Client: The binder covers a mostly helical patch, plus a short loop, on a DUF4254 domain-containing protein from Bacteroidota. It is a 74-residue minibinder, two helices joined by a long loop.

Target: MINVEKILIYQKQLVADWHEKLEATETILPWKYIEENHFYNFSLWHEEDVARIKNIDDARIVLAKRNIDRFNQNRNNAMERIDEWVLNFTEKNGQAGADAMMHSETPGMMIDRLSIMALKRYHMQEEVDRIDASPDHIAKCAGKVAVLDEQIKDLANTLKRILSELETGTLKFKVYRQFKMYNDPSLNPELYKRQQQSVE

Starting binder: QKRELEEKLEKLVAKYAEAFAEILEEAAEASSSGSSSSPYFPSSGSDSSDLFERAFRILFASFIRQVKRLLKKQ

Backbone model:
């Protein structure tokens, strides 16, 4: 189905490459969707950093908030497309058995978590490699990279098991469309109250 | 010059030696106290000796990268 070791290598390499040049090049499914999910997580990471700049002007903060909303929508869309691809693949192998267990965390959610961990690892490694950092700082950051590597290994092993069980039909999952209350004007009081005030 | 390179190497070695010592000190404290108080590593169900070894490998790889970068500038 999907080679999880290849996902880890791919996500790690993309973070490094995109710090040199941000460019999406993958065309083969599901790798295109895995790249898209990672692309928007990368974009979110850096836009969140911009939003934290103390003396940034208000216009750039507004742009950052708009970008973050858009990137989150596209990140979630990519996760759903990964899940849809996996469901289509497993349907070709037959339906899940009557005794198949329902698994609440989807492959797309797991790949998204791996994407975020790859970003965390990259930037924590930068702190380990920072020339002007104290010995105490680089030691603590090296410890944090070690914990991240264990977490990545554990999640990757879980994903390998989940994908195998989905392929054999002993496990199943559902794609639930996520909605974001703050992105839906009908669910955000700051939006519908202002729209009600501007009627007239 | 060669003198400037030697000074940069000495500073780099000293920094990483101190960082390695920090990891060793944390490892010694974790094993002797019987409690997981290390800010670097969680204790619940994890093999902390494997985590300390990973931290050493990460720090060593970082040291090697820094040495290579310093020598390439020459």
């Amino acid at each position: 189905m999907i080679n999880v070791e290849k996902i880890l290598i791919y996500q790690k390499q993309l973070v490094a490459d995109w710090h040199e040049k941000l460019e999406a090049t993958e065309t083969i499914l599901p790798w295109k969707y895995i790249e898209e999910n990672h692309f928007y997580n990368f974009s979110l990471w850096h836009e969140e950093d911009v939003a934290r700049i103390k003396n940034i002007d208000d216009a750039r903060i507004v742009l950052a908030k708009r970008n973050i909303d858009r990137f989150n929508q596209n990140r979630n869309n990519a996760m759903e497309r990964i899940d849809e691809w996996v469901l289509n693949f497993t349907e070709k192998n037959g339906q899940a058995g009557a005794d198949a267990m329902m698994h609440s965390e989807t492959p797309g959610m797991m790949i998204d978590r791996l994407s975020i961990m790859a970003l965390k690892r990259y930037h924590m490694q930068e702190e380990v490699d920072r020339i002007d950092a104290s010995p105490d700082h680089i030691a603590k950051c090296a410890g944090k990279v070690a914990v991240l590597d264990e977490q990545i290994k554990d999640l990757a092993n879980t994903l390998k098991r989940i994908l195998s069980e989905l392929e054999t039909g002993t496990l199943k999952f559902k794609v639930y469309r996520q909605f974001k209350m703050y992105n839906d004007p009908s669910l955000n009081p700051e939006l519908y109250k202002r729209q009600q005030q501007s009627v007239e | 010059q060669k003198r400037e390179l030697e000074e940069k190497l000495e500073k780099l070695v000293a920094k990483y030696a101190e960082a390695f010592a920090e990891i060793l000190e944390e490892a010694a404290e974790a094993s002797s106290s019987g409690s997981s108080s290390s800010p670097y590593f969680p204790s619940s169900g994890s093999d902390s000796s494997d985590l300390f070894e990973r931290a050493f490998r990460i720090l060593f790889a970082s040291f090697i990268r820094q040495v290579k970068r310093l020598l390439k500038k020459q």

Consultant: Residue numbers above 74 therefore belong to the target, and every substitution is in the binder. All structures and effects on binding here are computed, not measured.

Client: The first step is E18A, Y40F and F41M. E18 touches P135, Y40 lies against A139 and K140, and F41 against G143 and V147. Does this hurt or help binding?

Consultant: Neither, by prediction, so the starting design stays. A18 still touches P135, F40 shifts to G143, and M41 makes no lasting contact. The loop seems to tolerate some rearrangement.

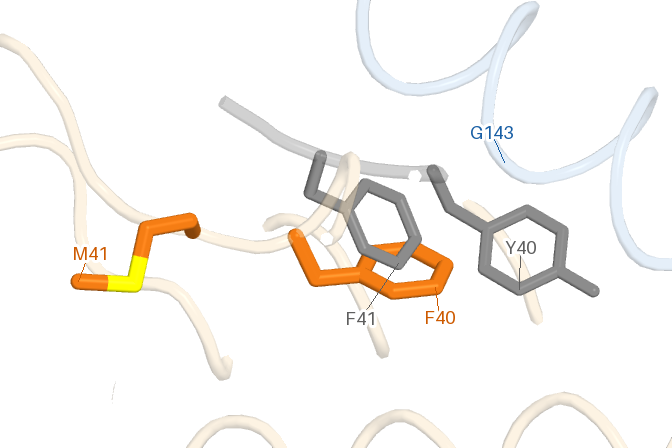
Y40F and F41M near G143, with old side chains gray, new ones orange and target residues blue. The close-ups each come from a single predicted structure, whose polar contacts are dashed; the description keeps to bonds found in a majority of the models.

Client: Next are A19V, E22R and A55G. A19 sits against P135 and I138, E22 near the similarly charged D136, and A55 grazes A142, G143 and A146. Is this a weaker or stronger partner?

Consultant: Weaker, the prediction suggests. V19 adds A139 and R22 reaches P135, but K15 and Y16 lose their packing on I138. Valine may wedge the first helix away, or glycine may loosen the second.

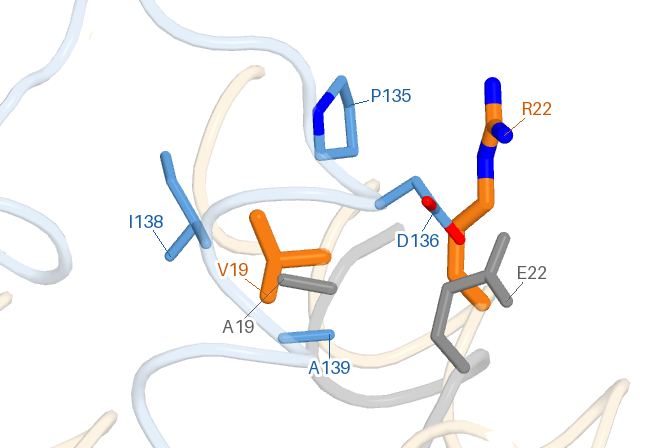
A19V and E22R beside P135, D136, I138 and A139.

Client: Take E18I, I23W, L51G and Q66H. E18 touches P135, I23 meets A139, L51 covers A146 and E150, and Q66 hydrogen-bonds to the D129 backbone. Is affinity gained or lost?

Consultant: Much predicted affinity is lost, and no reliable bound arrangement emerges. Tryptophan could crowd A139, while glycine removes a nonpolar side chain, but neither is isolated.

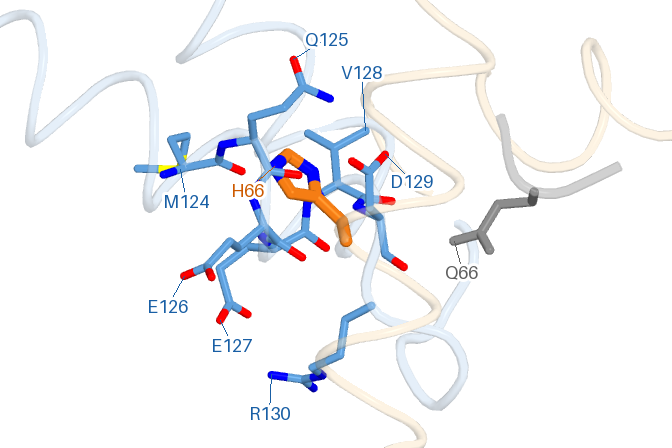
Q66H near V128, D129 and R130, overlaid on the earlier pose.

Client: Do K15L, E18V, L59I and S62H reduce affinity? K15 hydrogen-bonds to the I131 backbone and touches P135 and I138. E18 meets P135, L59 meets I138, and S62 hydrogen-bonds to D129.

Consultant: Yes, predicted affinity falls sharply, and the binder's placement is uncertain. Histidine may be too large for serine's spot by D129, though any of these substitutions could contribute.

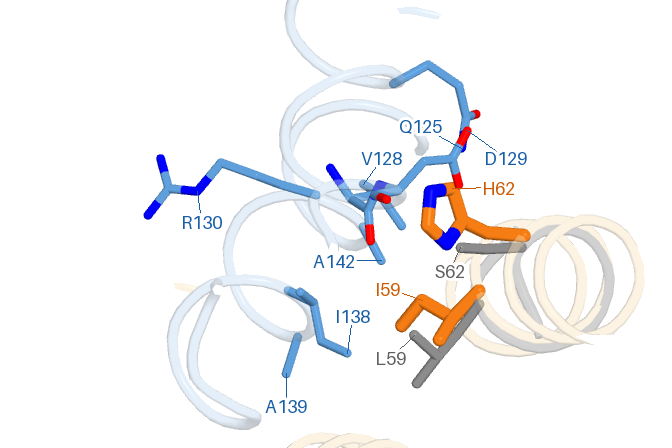
S62H and L59I near D129, I138 and A142, overlaid on the earlier pose.

Client: How would Y40F, S46A, L59K and R69Y change the interaction? Y40 rests on A139 and K140, and L59 on I138; S46 skims E150, and R69 skims D129.

Consultant: They would weaken it greatly in the model, leaving no dependable pose. I suspect L59K, since burying a charge against nonpolar I138 is costly.

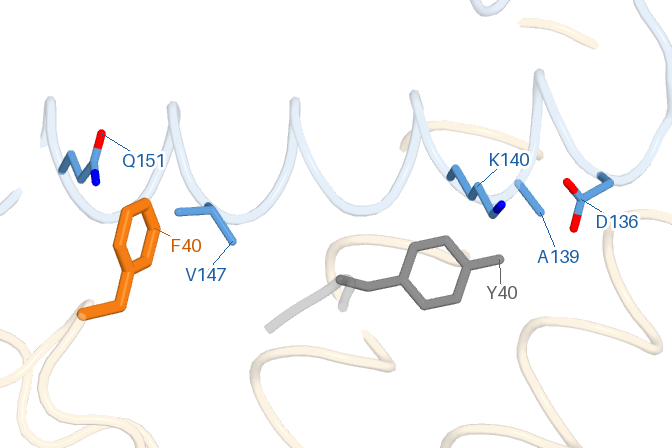
Y40F near A139 and K140, overlaid on the earlier pose.

Client: Do E18Q, Y40F and Q66N hurt or help? The old residues contact P135, the A139 and K140 pair, and the D129 backbone, respectively.

Consultant: They help predicted binding, making this the best design so far. All those contacts survive, N66 adds packing on I131, and Y16 gains a hydrogen bond to the V128 backbone. The shorter amide may allow closer seating, though the credit is shared.

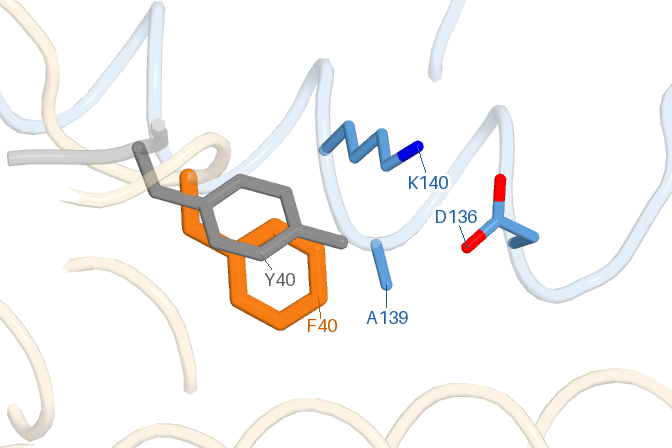
Y40F beside D136, A139 and K140.

Client: Building on that, take A19R, F40P, P42I and A55F. A19 touches P135 and I138, F40 touches A139 and K140, P42 has no stable contact, and A55 grazes A142, G143 and A146. Weaker or stronger?

Consultant: Far weaker, as modelled. The binder shifts: R19 bonds to the R130 and I131 backbone, while K15 loses its bonds there. F55 meets A139 and A142, and P40 disengages. Bulk replacing the alanines probably forces the move.

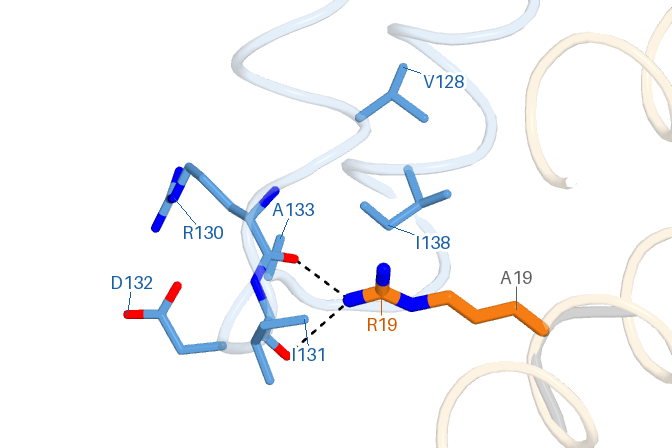
A19R near R130, I131 and I138, with the old binder overlaid on the new pose.

Client: Do K15E, F40I and A55V gain or lose affinity? K15 bonds to the backbone of R130, I131 and A133, F40 covers A139 and K140, and A55 lies lightly by A142, G143 and A146.

Consultant: They lose heavily in the prediction, with no trustworthy pose. Glutamate's negative charge may sit badly among backbone carbonyls, and valine may crowd position 55.

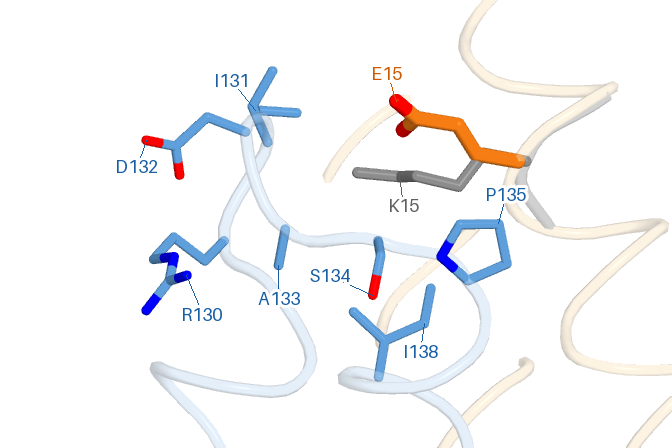
K15E near R130, I131 and A133, overlaid on the earlier pose.

Client: Do K15L, E22I and I23V reduce affinity? K15 has those same backbone bonds, E22 lies against D136, and I23 against A139.

Consultant: No, they raise predicted affinity, and this becomes the best design so far. L15 packs against I131, P135 and I138, I22 spans P135, D136 and A139, and V23 keeps A139. Nonpolar packing plus relief of the repulsion with D136 plausibly outweighs the lost bonds. So K15L need not explain the earlier setback that included it.

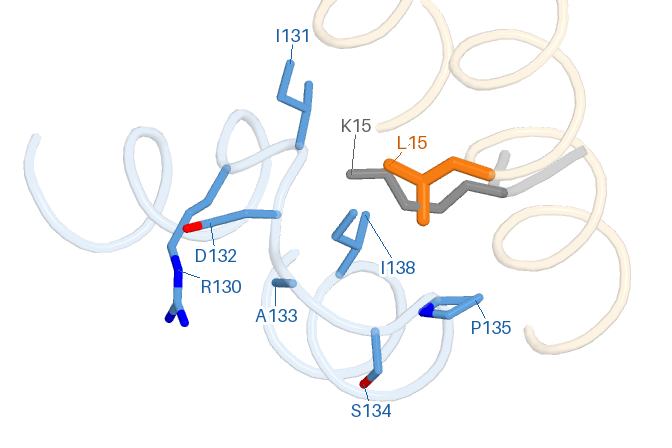
K15L beside I131, P135 and I138.

Client: How would L15F, A19M and L51K change things? L15 covers I131, P135 and I138, A19 shares the last two, and L51 covers A146 and E150.

Consultant: They would markedly weaken the predicted interaction. F15 and M19 keep their partners, but Y16 loses V128 and I138, V23 loses A139, and K51 only brushes A146 and V147. The larger side chains may prop the first helix away.

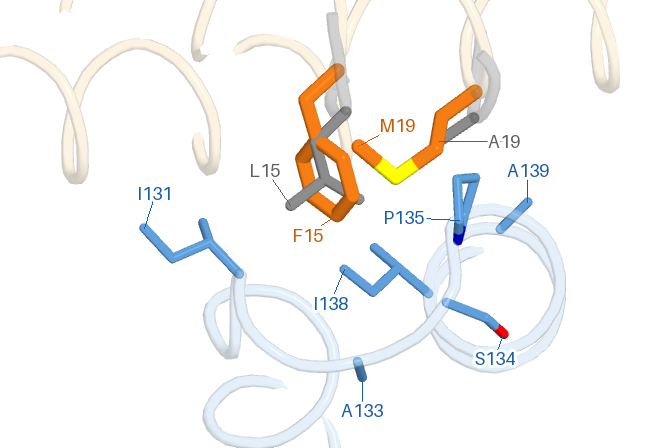
L15F and A19M beside I131, P135 and I138.

Client: Do Y16L, V23W and S62P hurt or help? Y16 bonds to the V128 backbone and touches I138, V23 meets A139, and S62 bonds to V128 and D129.

Consultant: They are predicted to hurt badly, with no clear docking. Both hydrogen-bonding hydroxyls disappear, proline tends to break helices, and tryptophan again may not fit.

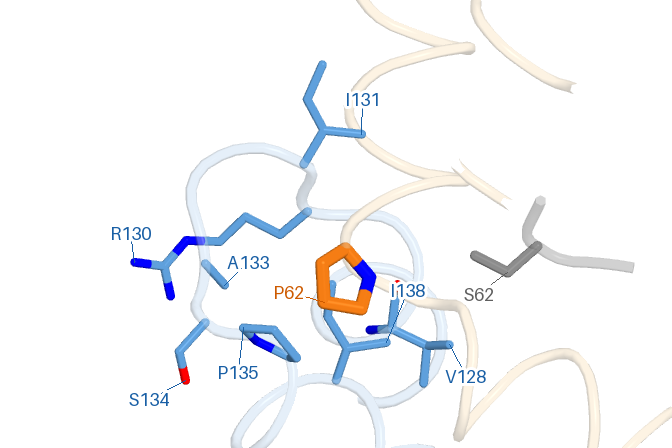
S62P near V128, R130 and I131, overlaid on the earlier pose.

Client: Next come Q18E, R54K and R69K. Q18 touches P135, R54 lies on A146 and E150 near positive K153, and R69 forms a salt bridge with D129. Weaker or stronger?

Consultant: Apparently neither, by prediction, so they are not kept. E18 retains P135. K54 pairs with E150, perhaps offsetting K69's lost bridge and the lost contacts of S44, S46 and L51 with E150.

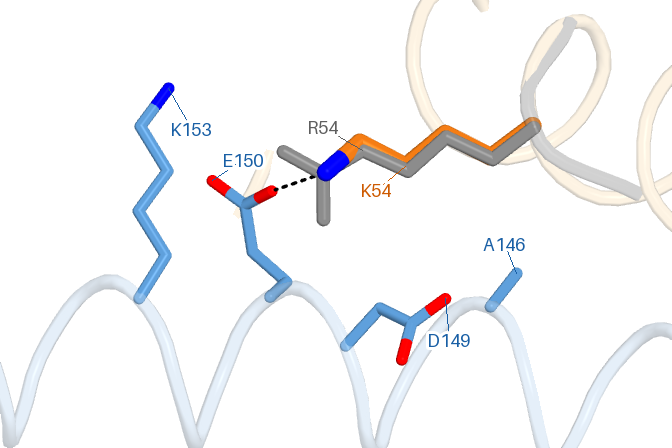
R54K beside A146, E150 and K153.

Client: Is affinity gained or lost with L51I, R54A, I58R and N66Q? L51 and R54 touch A146 and E150, I58 covers V128, A142, V145 and A146, and N66 engages D129 and I131.

Consultant: The expected loss is large, and the pose is unresolved. I58R is my main suspect, because it puts a long, charged side chain into a nonpolar patch.

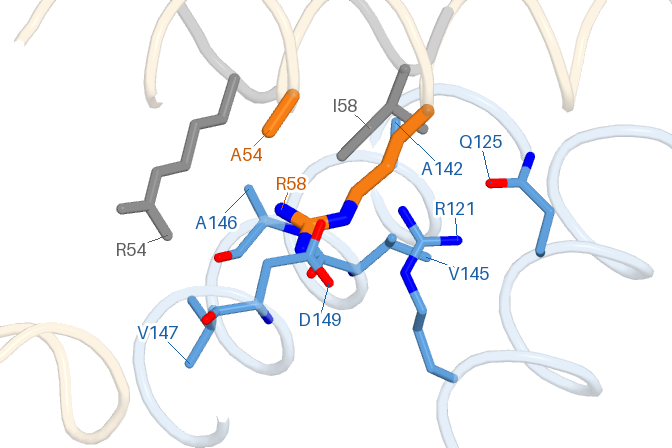
I58R and R54A near A142, V145 and A146, overlaid on the earlier pose.

Client: Do L15F, Y16R and L59I reduce affinity? All three old residues touch I138; L15 also meets I131 and P135, Y16 bonds to V128, and L59 meets A142.

Consultant: Yes, severely in the prediction, which cannot place the binder with confidence. Reshaping so much of the cluster around I138 while adding a charge probably spoils its fit.

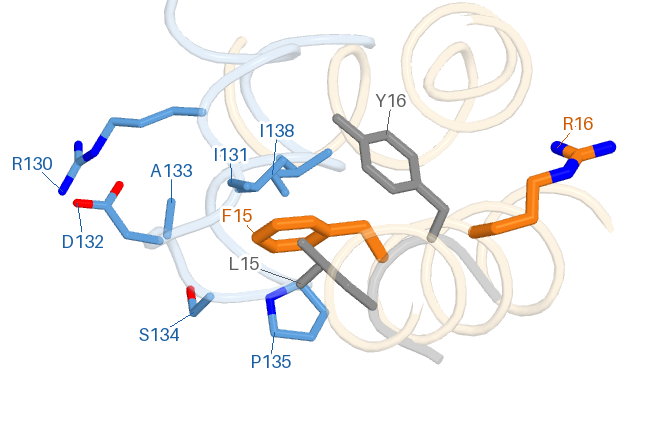
L15F and Y16R near I131, P135 and I138, overlaid on the earlier pose.

Client: How would A19R, L51Y and R69K change the interaction? A19 rests on P135 and I138, L51 on A146 and E150, and R69 pairs with D129.

Consultant: Modelled binding would be much weaker. R19 bonds to the V128 and R130 backbone, but Y16 loses its bond and L15 leaves P135 and I138. Y51 covers G143, A146 and V147, and K69 lets go. Arginine seems to displace its neighbours.

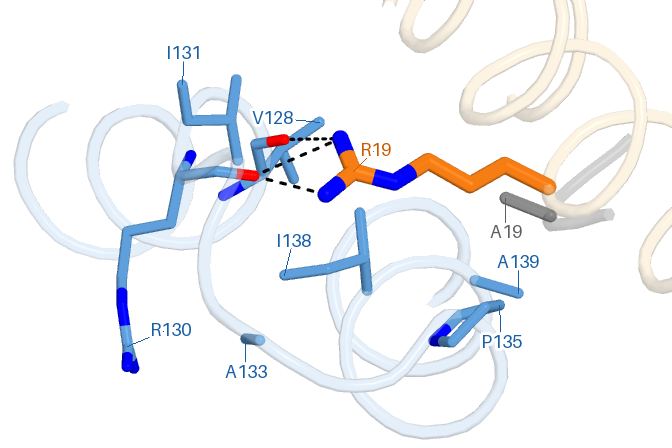
A19R beside V128, R130, P135 and I138.

Client: Do E10A, S43V, S46P and K72E hurt or help? E10 and K72 make no lasting contact, S43 grazes V147 and Q151, and S46 hydrogen-bonds to E150.

Consultant: Neither, as computed, so the best design so far stands. None of the new residues holds the target, but P42 gains V147 and R54 bridges to E150. These may compensate for the loop's lost bonds to E150.

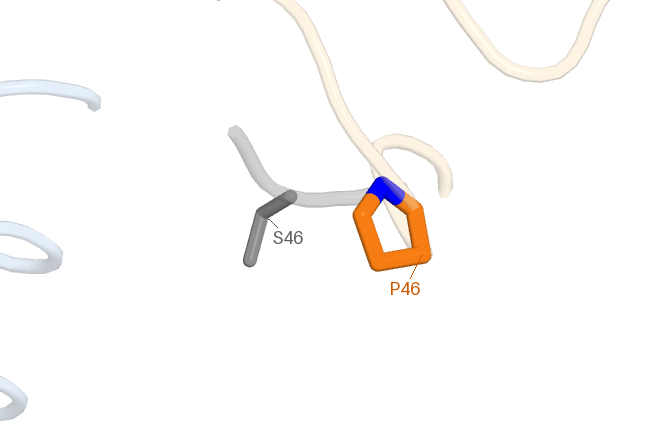
S46P, with the old binder overlaid on the new pose and no target residue close enough to show.

Client: Take Q18M, E29K, S43V and R54A. Q18 touches P135, E29 has no stable partner, S43 skims V147 and Q151, and R54 lies on A146 and E150, near K153. Weaker or stronger?

Consultant: Stronger, the prediction indicates, so this is now the best design so far. M18 keeps P135, A54 keeps A146, and V43 and P42 pack against V147; K29 makes no contact. Less repulsion from K153 and more nonpolar packing may help, despite lost loop bonds to E150. S43V brought no overall gain in the previous step, so context may matter.

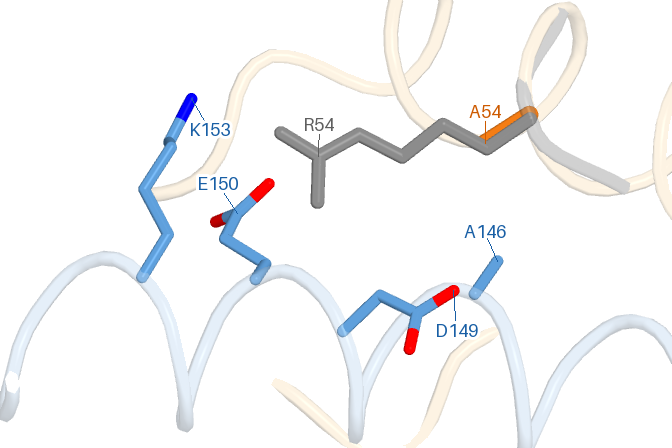
R54A beside A146, E150 and K153.

Client: Do A19I, L51Y and I58L gain or lose affinity? A19 touches P135 and I138, L51 covers A146, V147 and E150, and I58 covers V128, A142, V145 and A146.

Consultant: They lose predicted affinity. Y51 keeps its partners and I19 adds A139, but Y16 loses V128 and I138, V23 loses A139, and L58 gives up V128 and A142. Extra bulk at 19 again looks disruptive, and leucine's shape may suit 58 less well.

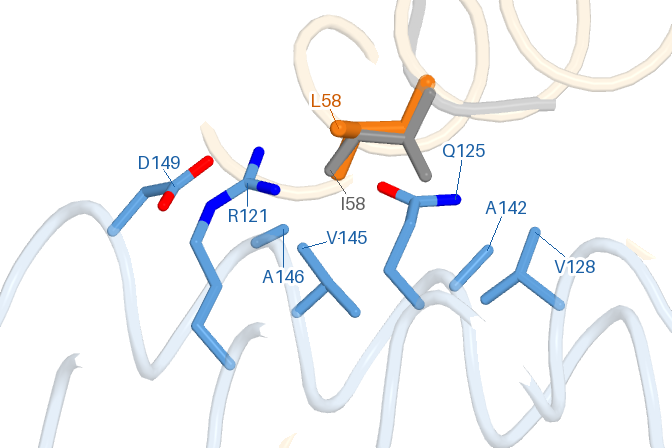
I58L near V128, A142, V145 and A146.

Client: Which design is best overall?

Consultant: The one carrying K15L, E18M, E22I, I23V, E29K, Y40F, S43V, R54A and Q66N. Its predicted binding is far better than the start's, with a confidently modelled interface.

Final binder: QKRELEEKLEKLVALYAMAFAIVLEEAAKASSSGSSSSPFFPVSGSDSSDLFEAAFRILFASFIRNVKRLLKKQ

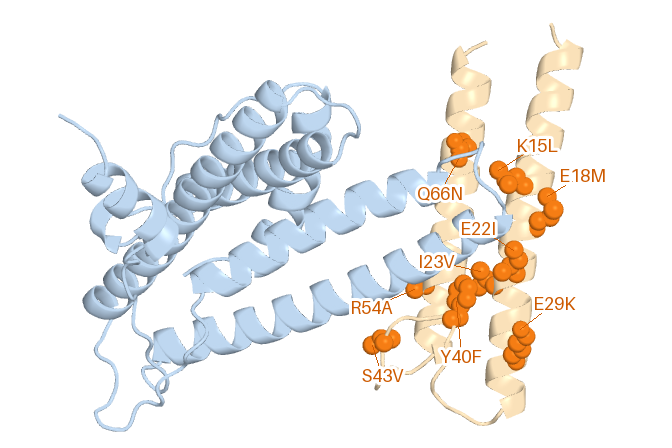
The final complex, with the target pale blue, the binder pale orange and side chains that differ from the start as orange spheres.

Client: What does this target want from a binder?

Consultant: The predictions favor close nonpolar packing with a polar edge. Around I131, P135, I138 and A139, they favor leucine at 15 and 59, alanine at 19, and aliphatic side chains at 22 and 23. I58 and L51 cover the stretch from A142 to V147, with alanines at 54 and 55, while loop residues 40 to 43 add nonpolar cover. At the edge, Y16 and S62 hydrogen-bond to the V128 backbone, and S62, R65, N66 and R69 engage D129. Position 18 and the loop's bonds to E150 appear more forgiving.

They disfavor bulk at 19, 55 and 62, tryptophan at 23, proline within a helix, charge at 58 or 59, and like charges facing D136 or K153. Because substitutions always come in groups here, each preference is an inference.